# Mutating a minibinder against a virulence factor domain

The target is a virulence factor domain-containing protein from Actinomycetota, and the sequence shown may be just one domain of it.

Target sequence: MSRRRSRTPGITTIYWRDIPAQITATTDNGHNEKIMLHPRFQHAIDRAAHVAGLTETHKYIEQWRRVTTAVEGDTVAAAQSTADGIHSQYEKNRLEALVANGGLEPHKQPQPHNEKEPQHND

Starting minibinder, 67 residues: PSVAERVMQATAAELLKRVTPGELDDMEPIAGMALNFLARRNGLTDAERRNAESRVLARLREKLRQQ

Backbone model:
Amino acid sequence: MSRRRSRTPGITTIYWRDIPAQITATTDNGHNEKIMLHPRFQHAIDRAAHVAGLTETHKYIEQWRRVTTAVEGDTVAAAQSTADGIHSQYEKNRLEALVANGGLEPHKQPQPHNEKEPQHND
Amino acid sequence: PSVAERVMQATAAELLKRVTPGELDDMEPIAGMALNFLARRNGLTDAERRNAESRVLARLREKLRQQ
């Protein structure tokens, strides 16, 4: 039996620009478990791509990104907790703001040290 | 070629440019979500979308085998 490539246990959150789309838990034995997000996230991504003019295949696809966090212990529980947090934090108003800004968070950095921003950064 | 075939080929071409060794498991969800968007935009049936996804993933796996 061939051995599959090992991956560090943890979670991977997949975003289109700044809109979360899916979470994957990678367990200790290398299995992946997908944690579904509410359909509103895919709908927001669709709308954001239209707003940003990023609907051609190559433009749309290059906006996908992933964030991986190593997790010790129960990665499925961590992914489910992360999904619950995303559902709570991305309510209608926040998603509408992301859509209106083409899928990008408003220009917000830690407020005490946000100087010299010569142009809007997508 | 059909609309479904064109969508499949374009999606595969773009993902093949971006796939990195050892990260196929991350590309599978991205392929699925990208095809969900592109299929809707292009009027593909759900069966056509699934077929396109399967074929895109097969191409990604083949490229990684060559590495």

The site spans helices and strands. The target's helices present hydrophobic Y60 and I61 along with acidic D46, while its strands offer I14, W64 and basic R66. Binder helix 1 lies against target T57 and I61, and helix 2 runs across both parts of the site.

All structures and binding effects described here come from computation, and none has been measured. Each candidate is made from the baseline, the best design so far, and compared with it. Mutations are always in the binder.

## Candidate 1: T11→N/R41→L

T11→N/R41→L gives a far poorer predicted binder. In the baseline, T11 only grazes target T57 and I61, while R41 hydrogen-bonds to target T55. Leucine cannot make that bond, but the candidate has no reliable modelled placement, so contacts cannot tell us which mutation matters.

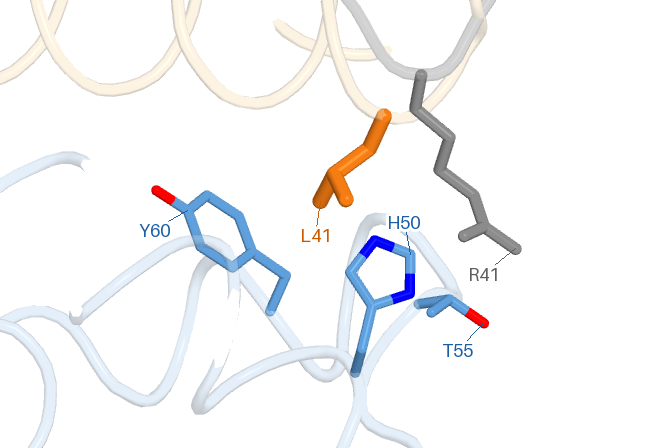
R41→L near target H50, T55 and Y60, with the old side chain gray, the new one orange and target residues blue. Each close-up shows one of several predicted models, with close polar atoms joined by dashes; only those that persist from model to model count as bonds in the text.

## Candidate 2: E14→R/F37→L

E14→R/F37→L is predicted to weaken binding greatly. Binder E14 rests against target T57, H58 and I61, and F37 sits among target D46, A49, T55 and Y60. Leucine may fill that space less well than an aromatic ring, though the new complex is too uncertain to check.

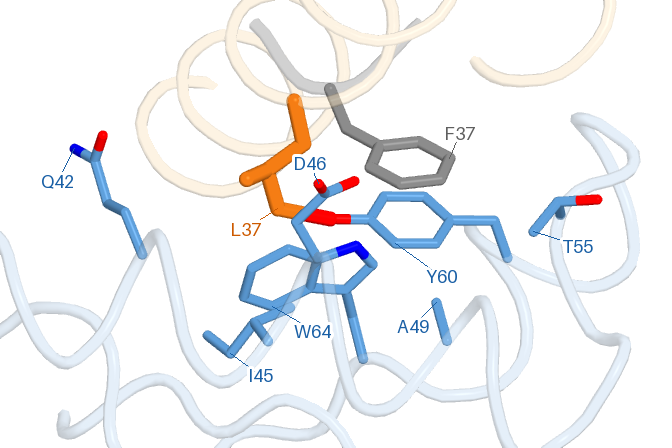
F37→L among target D46, A49, T55 and Y60.

## Candidate 3: G22→W/N36→S

G22→W/N36→S leaves predicted binding about the same, and the baseline stays. Binder G22 merely brushes target R7, and tryptophan finds no lasting partner. Position 36 has none before or after, which probably explains why such different side chains are tolerated.

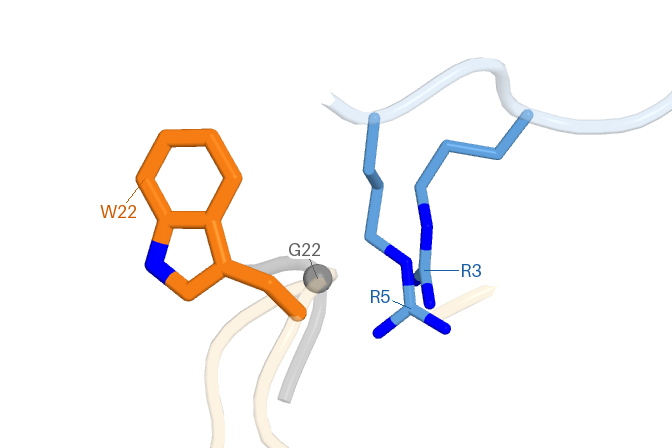
G22→W with target R3 and R5.

## Candidate 4: L15→W/E23→Q

L15→W/E23→Q is computed to be unfavorable. Tryptophan keeps leucine's contact with target I61 and adds target W64, while binder R18 gains a salt bridge to target E62. Position 23 loses its charge and a faint contact with target R7. These contacts do not readily explain the result: touching more of the target is no guarantee of improvement.

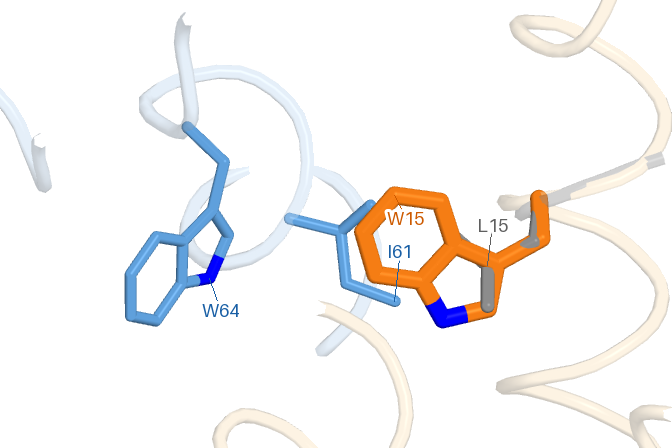
L15→W beside target I61 and W64.

## Candidate 5: T20→Q/A34→E

With T20→Q/A34→E, the design is a poorer predicted binder. Loop position 20 stays out of the interface. Binder A34 lightly touches target Y60, I61 and W64; glutamate presses against the first two, and binder L38 loses target T57. A charge among these hydrophobic side chains is a plausible cost.

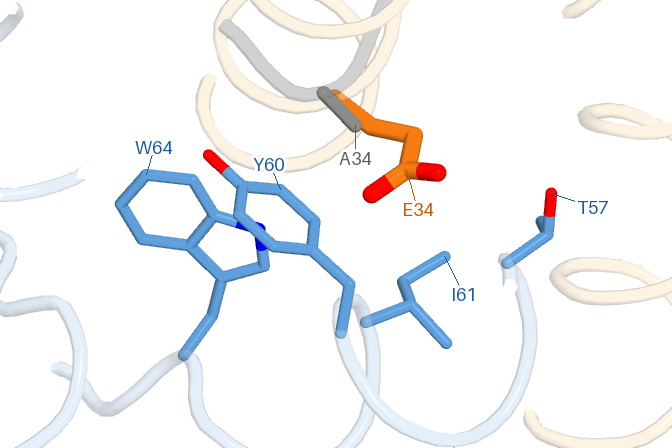
A34→E with target T57, Y60, I61 and W64.

## Candidate 6: R41→E

R41→E is predicted to strengthen binding greatly and enters the baseline. Arginine hydrogen-bonds to target T55, whereas glutamate bonds to and rests against target H50, whose ring can donate a hydrogen bond to a carboxylate. Elsewhere, binder F37 gains target H50, binder A34 settles on target Y60, and binder D25 forms a salt bridge with target R7. This mutation alone earns the credit, perhaps by seating helix 2 better.

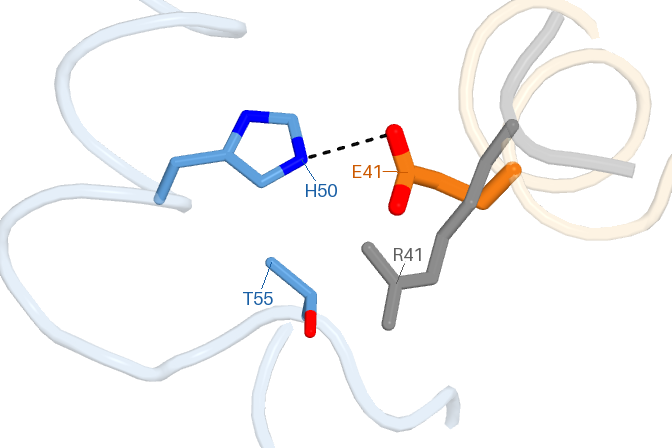
R41→E beside target H50 and T55.

## Candidate 7: F37→T/R40→N

F37→T/R40→N is computed to be strongly unfavorable. Threonine hydrogen-bonds to target Q42, D46 and Y60 but gives up the ring's contacts with target A49, H50 and T55. Asparagine loses arginine's salt bridge to target D46. The new polar bonds apparently cannot repay the combined loss of packing and charge pairing.

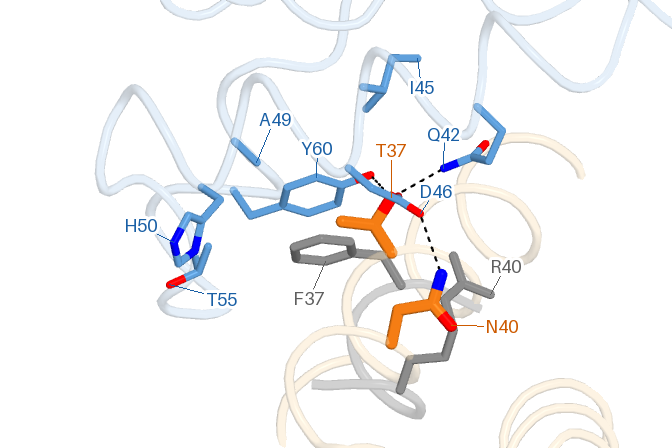
F37→T/R40→N with target Q42, D46, A49, H50 and Y60.

## Candidate 8: E14→L/R18→V

A far poorer predicted binder results from E14→L/R18→V. Leucine keeps glutamate's contacts with target H58 and I61. Binder R18 hydrogen-bonds to the backbone of target I61, which valine's short, nonpolar side chain cannot do. That loss may matter, although neither mutation is tested alone.

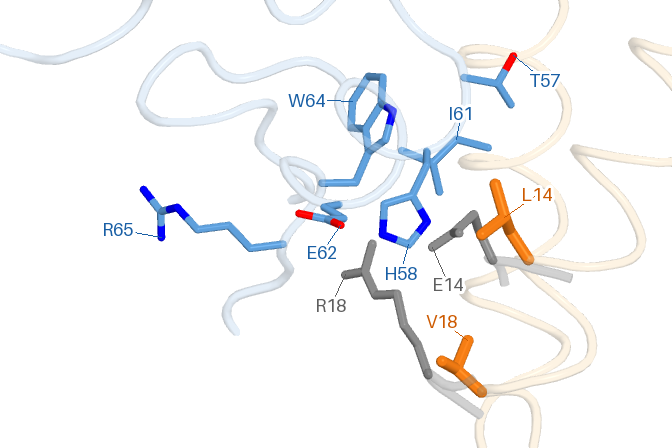
E14→L/R18→V near target H58, I61, E62 and W64.

## Candidate 9: R18→V/R40→E

R18→V/R40→E is predicted to weaken binding. The backbone bond to target I61 disappears again, as does binder R40's salt bridge to target D46. Glutamate at 40 makes no stable contact, consistent with repulsion between two acids.

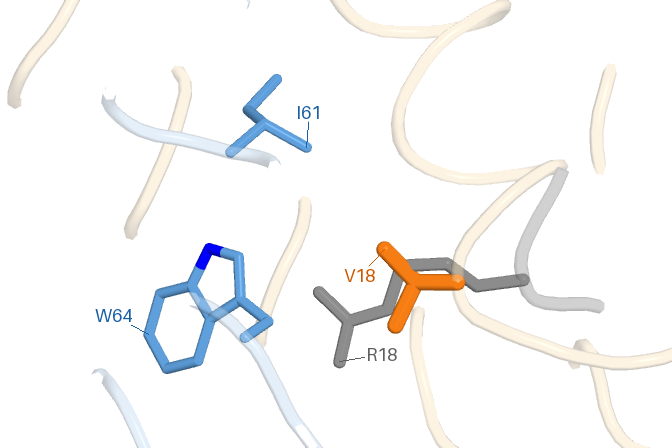
R18→V near target I61 and W64, with the old binder superimposed on the new pose.

## Candidate 10: A34→F/F37→G

A34→F/F37→G yields a much poorer predicted binder. It adds a ring where alanine already meets target Y60 and removes the ring lying against target D46, A49, H50, T55 and Y60. Crowding and a cavity are both possible, but no dependable arrangement emerges to show either.

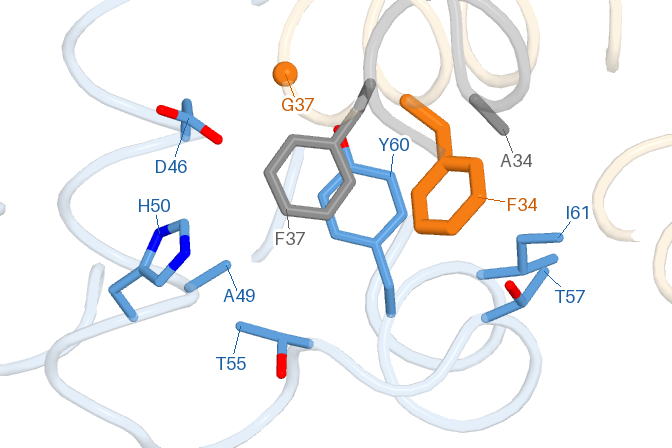
A34→F/F37→G among target A49, H50, T55 and Y60.

## Candidate 11: I30→M/F37→H

I30→M/F37→H is computed to be highly unfavorable. Methionine keeps target W64 and R66 but loses I14. Histidine hydrogen-bonds to target D46 and still meets Y60, yet leaves target A49, H50 and T55. A smaller, polar ring seems a poor substitute for phenylalanine, though methionine may share the blame.

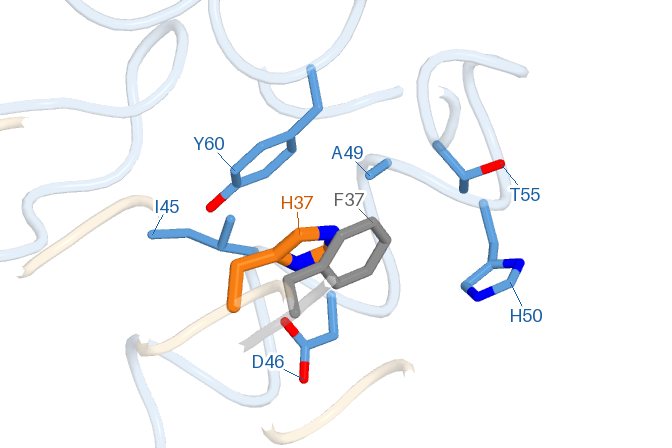
F37→H with target D46, A49, H50, T55 and Y60.

## Candidate 12: D25→H/P29→S

D25→H/P29→S makes a better predicted binder, and both mutations carry forward. Position 25 trades its salt bridge with target R7 for packing against target N32. Position 29 exchanges contact with target I14 for a hydrogen bond to target Q22. Binder D26 now reaches target I14 and bonds to target T24, suggesting that the pair improves the fit against the strands.

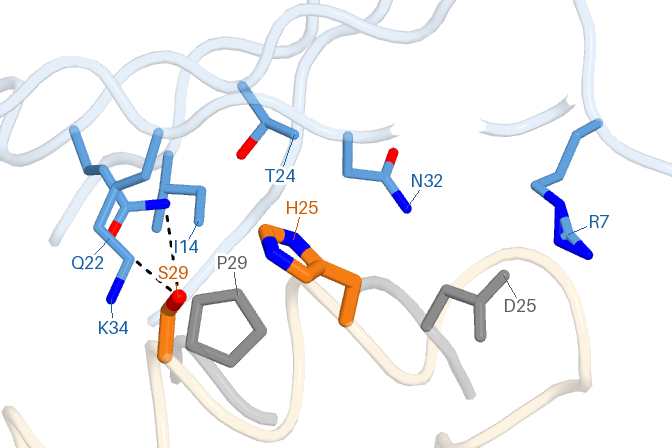
D25→H/P29→S with target R7, I14, Q22, T24 and N32.

## Candidate 13: R18→Y/L38→S

R18→Y/L38→S is predicted to weaken binding. Tyrosine replaces neither of arginine's backbone bonds, now to target I61 and W64. Serine hydrogen-bonds to target T57 but lacks leucine's packing against target T57, Y60 and I61. Either loss could be responsible.

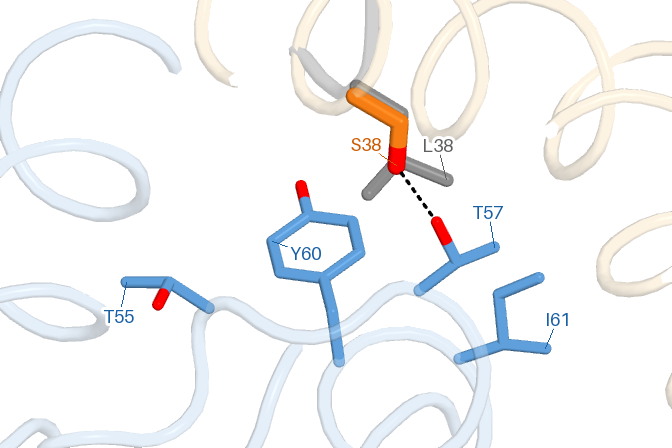
L38→S near target T57, Y60 and I61.

## Candidate 14: T11→I/H25→N

T11→I/H25→N is computed to be roughly neutral and is not kept. Position 11 still lies against target I61, and position 25 against target N32. With their partners preserved, both positions appear to allow some variety.

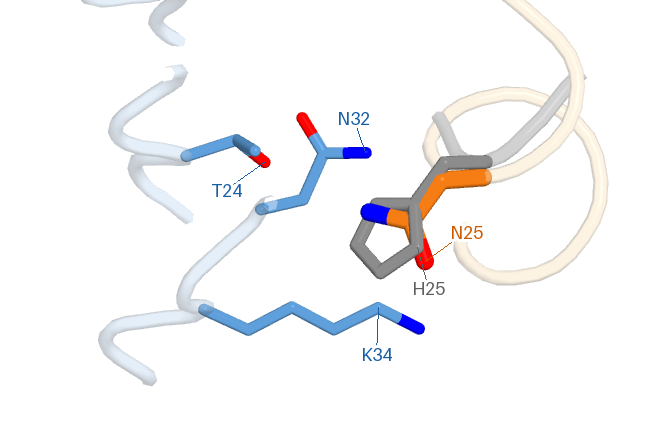
H25→N beside target T24, N32 and K34.

## Candidate 15: D26→S/I30→L

The D26→S/I30→L candidate is a poorer predicted binder. Serine loses aspartate's salt bridge to target R66 and hydrogen bond to target T24. Leucine retains target W64 but, like methionine earlier, misses target I14. Charge at 26 and branching at 30 may both contribute.

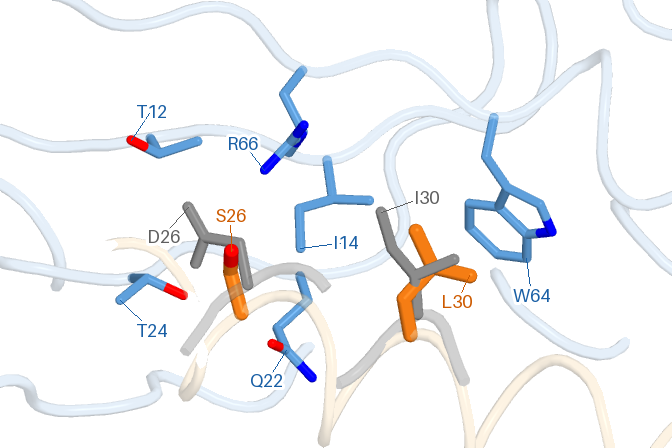
D26→S/I30→L with target I14, T24, W64 and R66.

## Candidate 16: S29→L/A34→W

S29→L/A34→W is computed to be unfavorable. Leucine touches target I14 and Q22 without serine's hydrogen bond. Tryptophan extends beyond target Y60 to T55, E56 and T57, bonding to the last. Meanwhile, binder A10 loses target T57, and binder T11 and R18 lose their hold on target I61, so the bulky ring may displace helix 1.

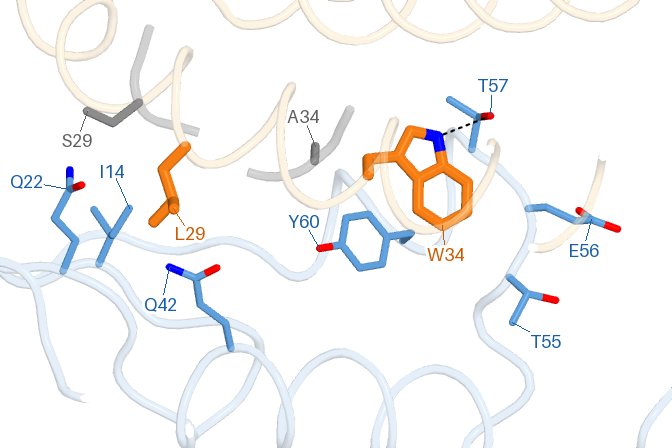
S29→L/A34→W with target I14, Q22, T57 and Y60.

## Candidate 17: E23→T/L64→V

E23→T/L64→V is predicted to strengthen binding and becomes the baseline. Threonine stays against target R66 but loses glutamate's salt bridge to it. Binder position 64, in helix 3, has no persistent target contact in either form. The contacts leave this gain unexplained.

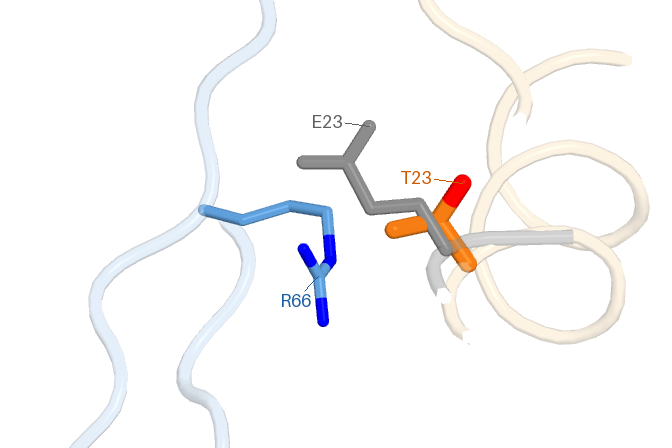
E23→T beside target R66.

## What this target wants from a binder

The best design is candidate 17, carrying E23→T/D25→H/P29→S/R41→E/L64→V. It is a far better predicted binder than the start, with a confidently modelled interface.

Final sequence: PSVAERVMQATAAELLKRVTPGTLHDMESIAGMALNFLARENGLTDAERRNAESRVLARLREKVRQQ

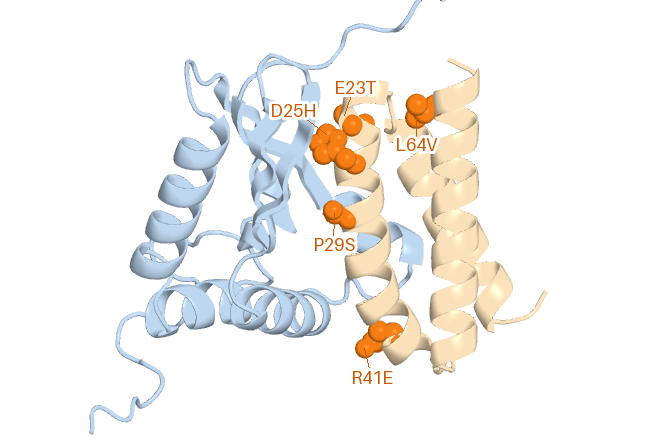
The final complex, with the target pale blue, the binder pale orange and side chains that differ from the start as orange spheres.

The predictions favor a hydrophobic face on binder helix 2: isoleucine at 30 against target I14 and W64, small alanine at 34 against target Y60, phenylalanine at 37 among target A49, H50 and Y60, and leucine at 38 against target T57 and I61. Binder M33 joins this face but is never varied.

Around it, they favor matched polar groups. Glutamate at 41, facing target H50, has the clearest support. Evidence from paired mutations also points to arginine at 40 for target D46, aspartate at 26 for target T24 and R66, serine at 29 for target Q22, histidine or asparagine at 25 for target N32, and arginine at 18 for the target backbone.

The predictions argue against smaller or polar residues at 37, bulk or charge at 34, and replacing binder R18, D26 or R40. Extra hydrogen bonds or larger rings are not favored when they come at the expense of existing packing.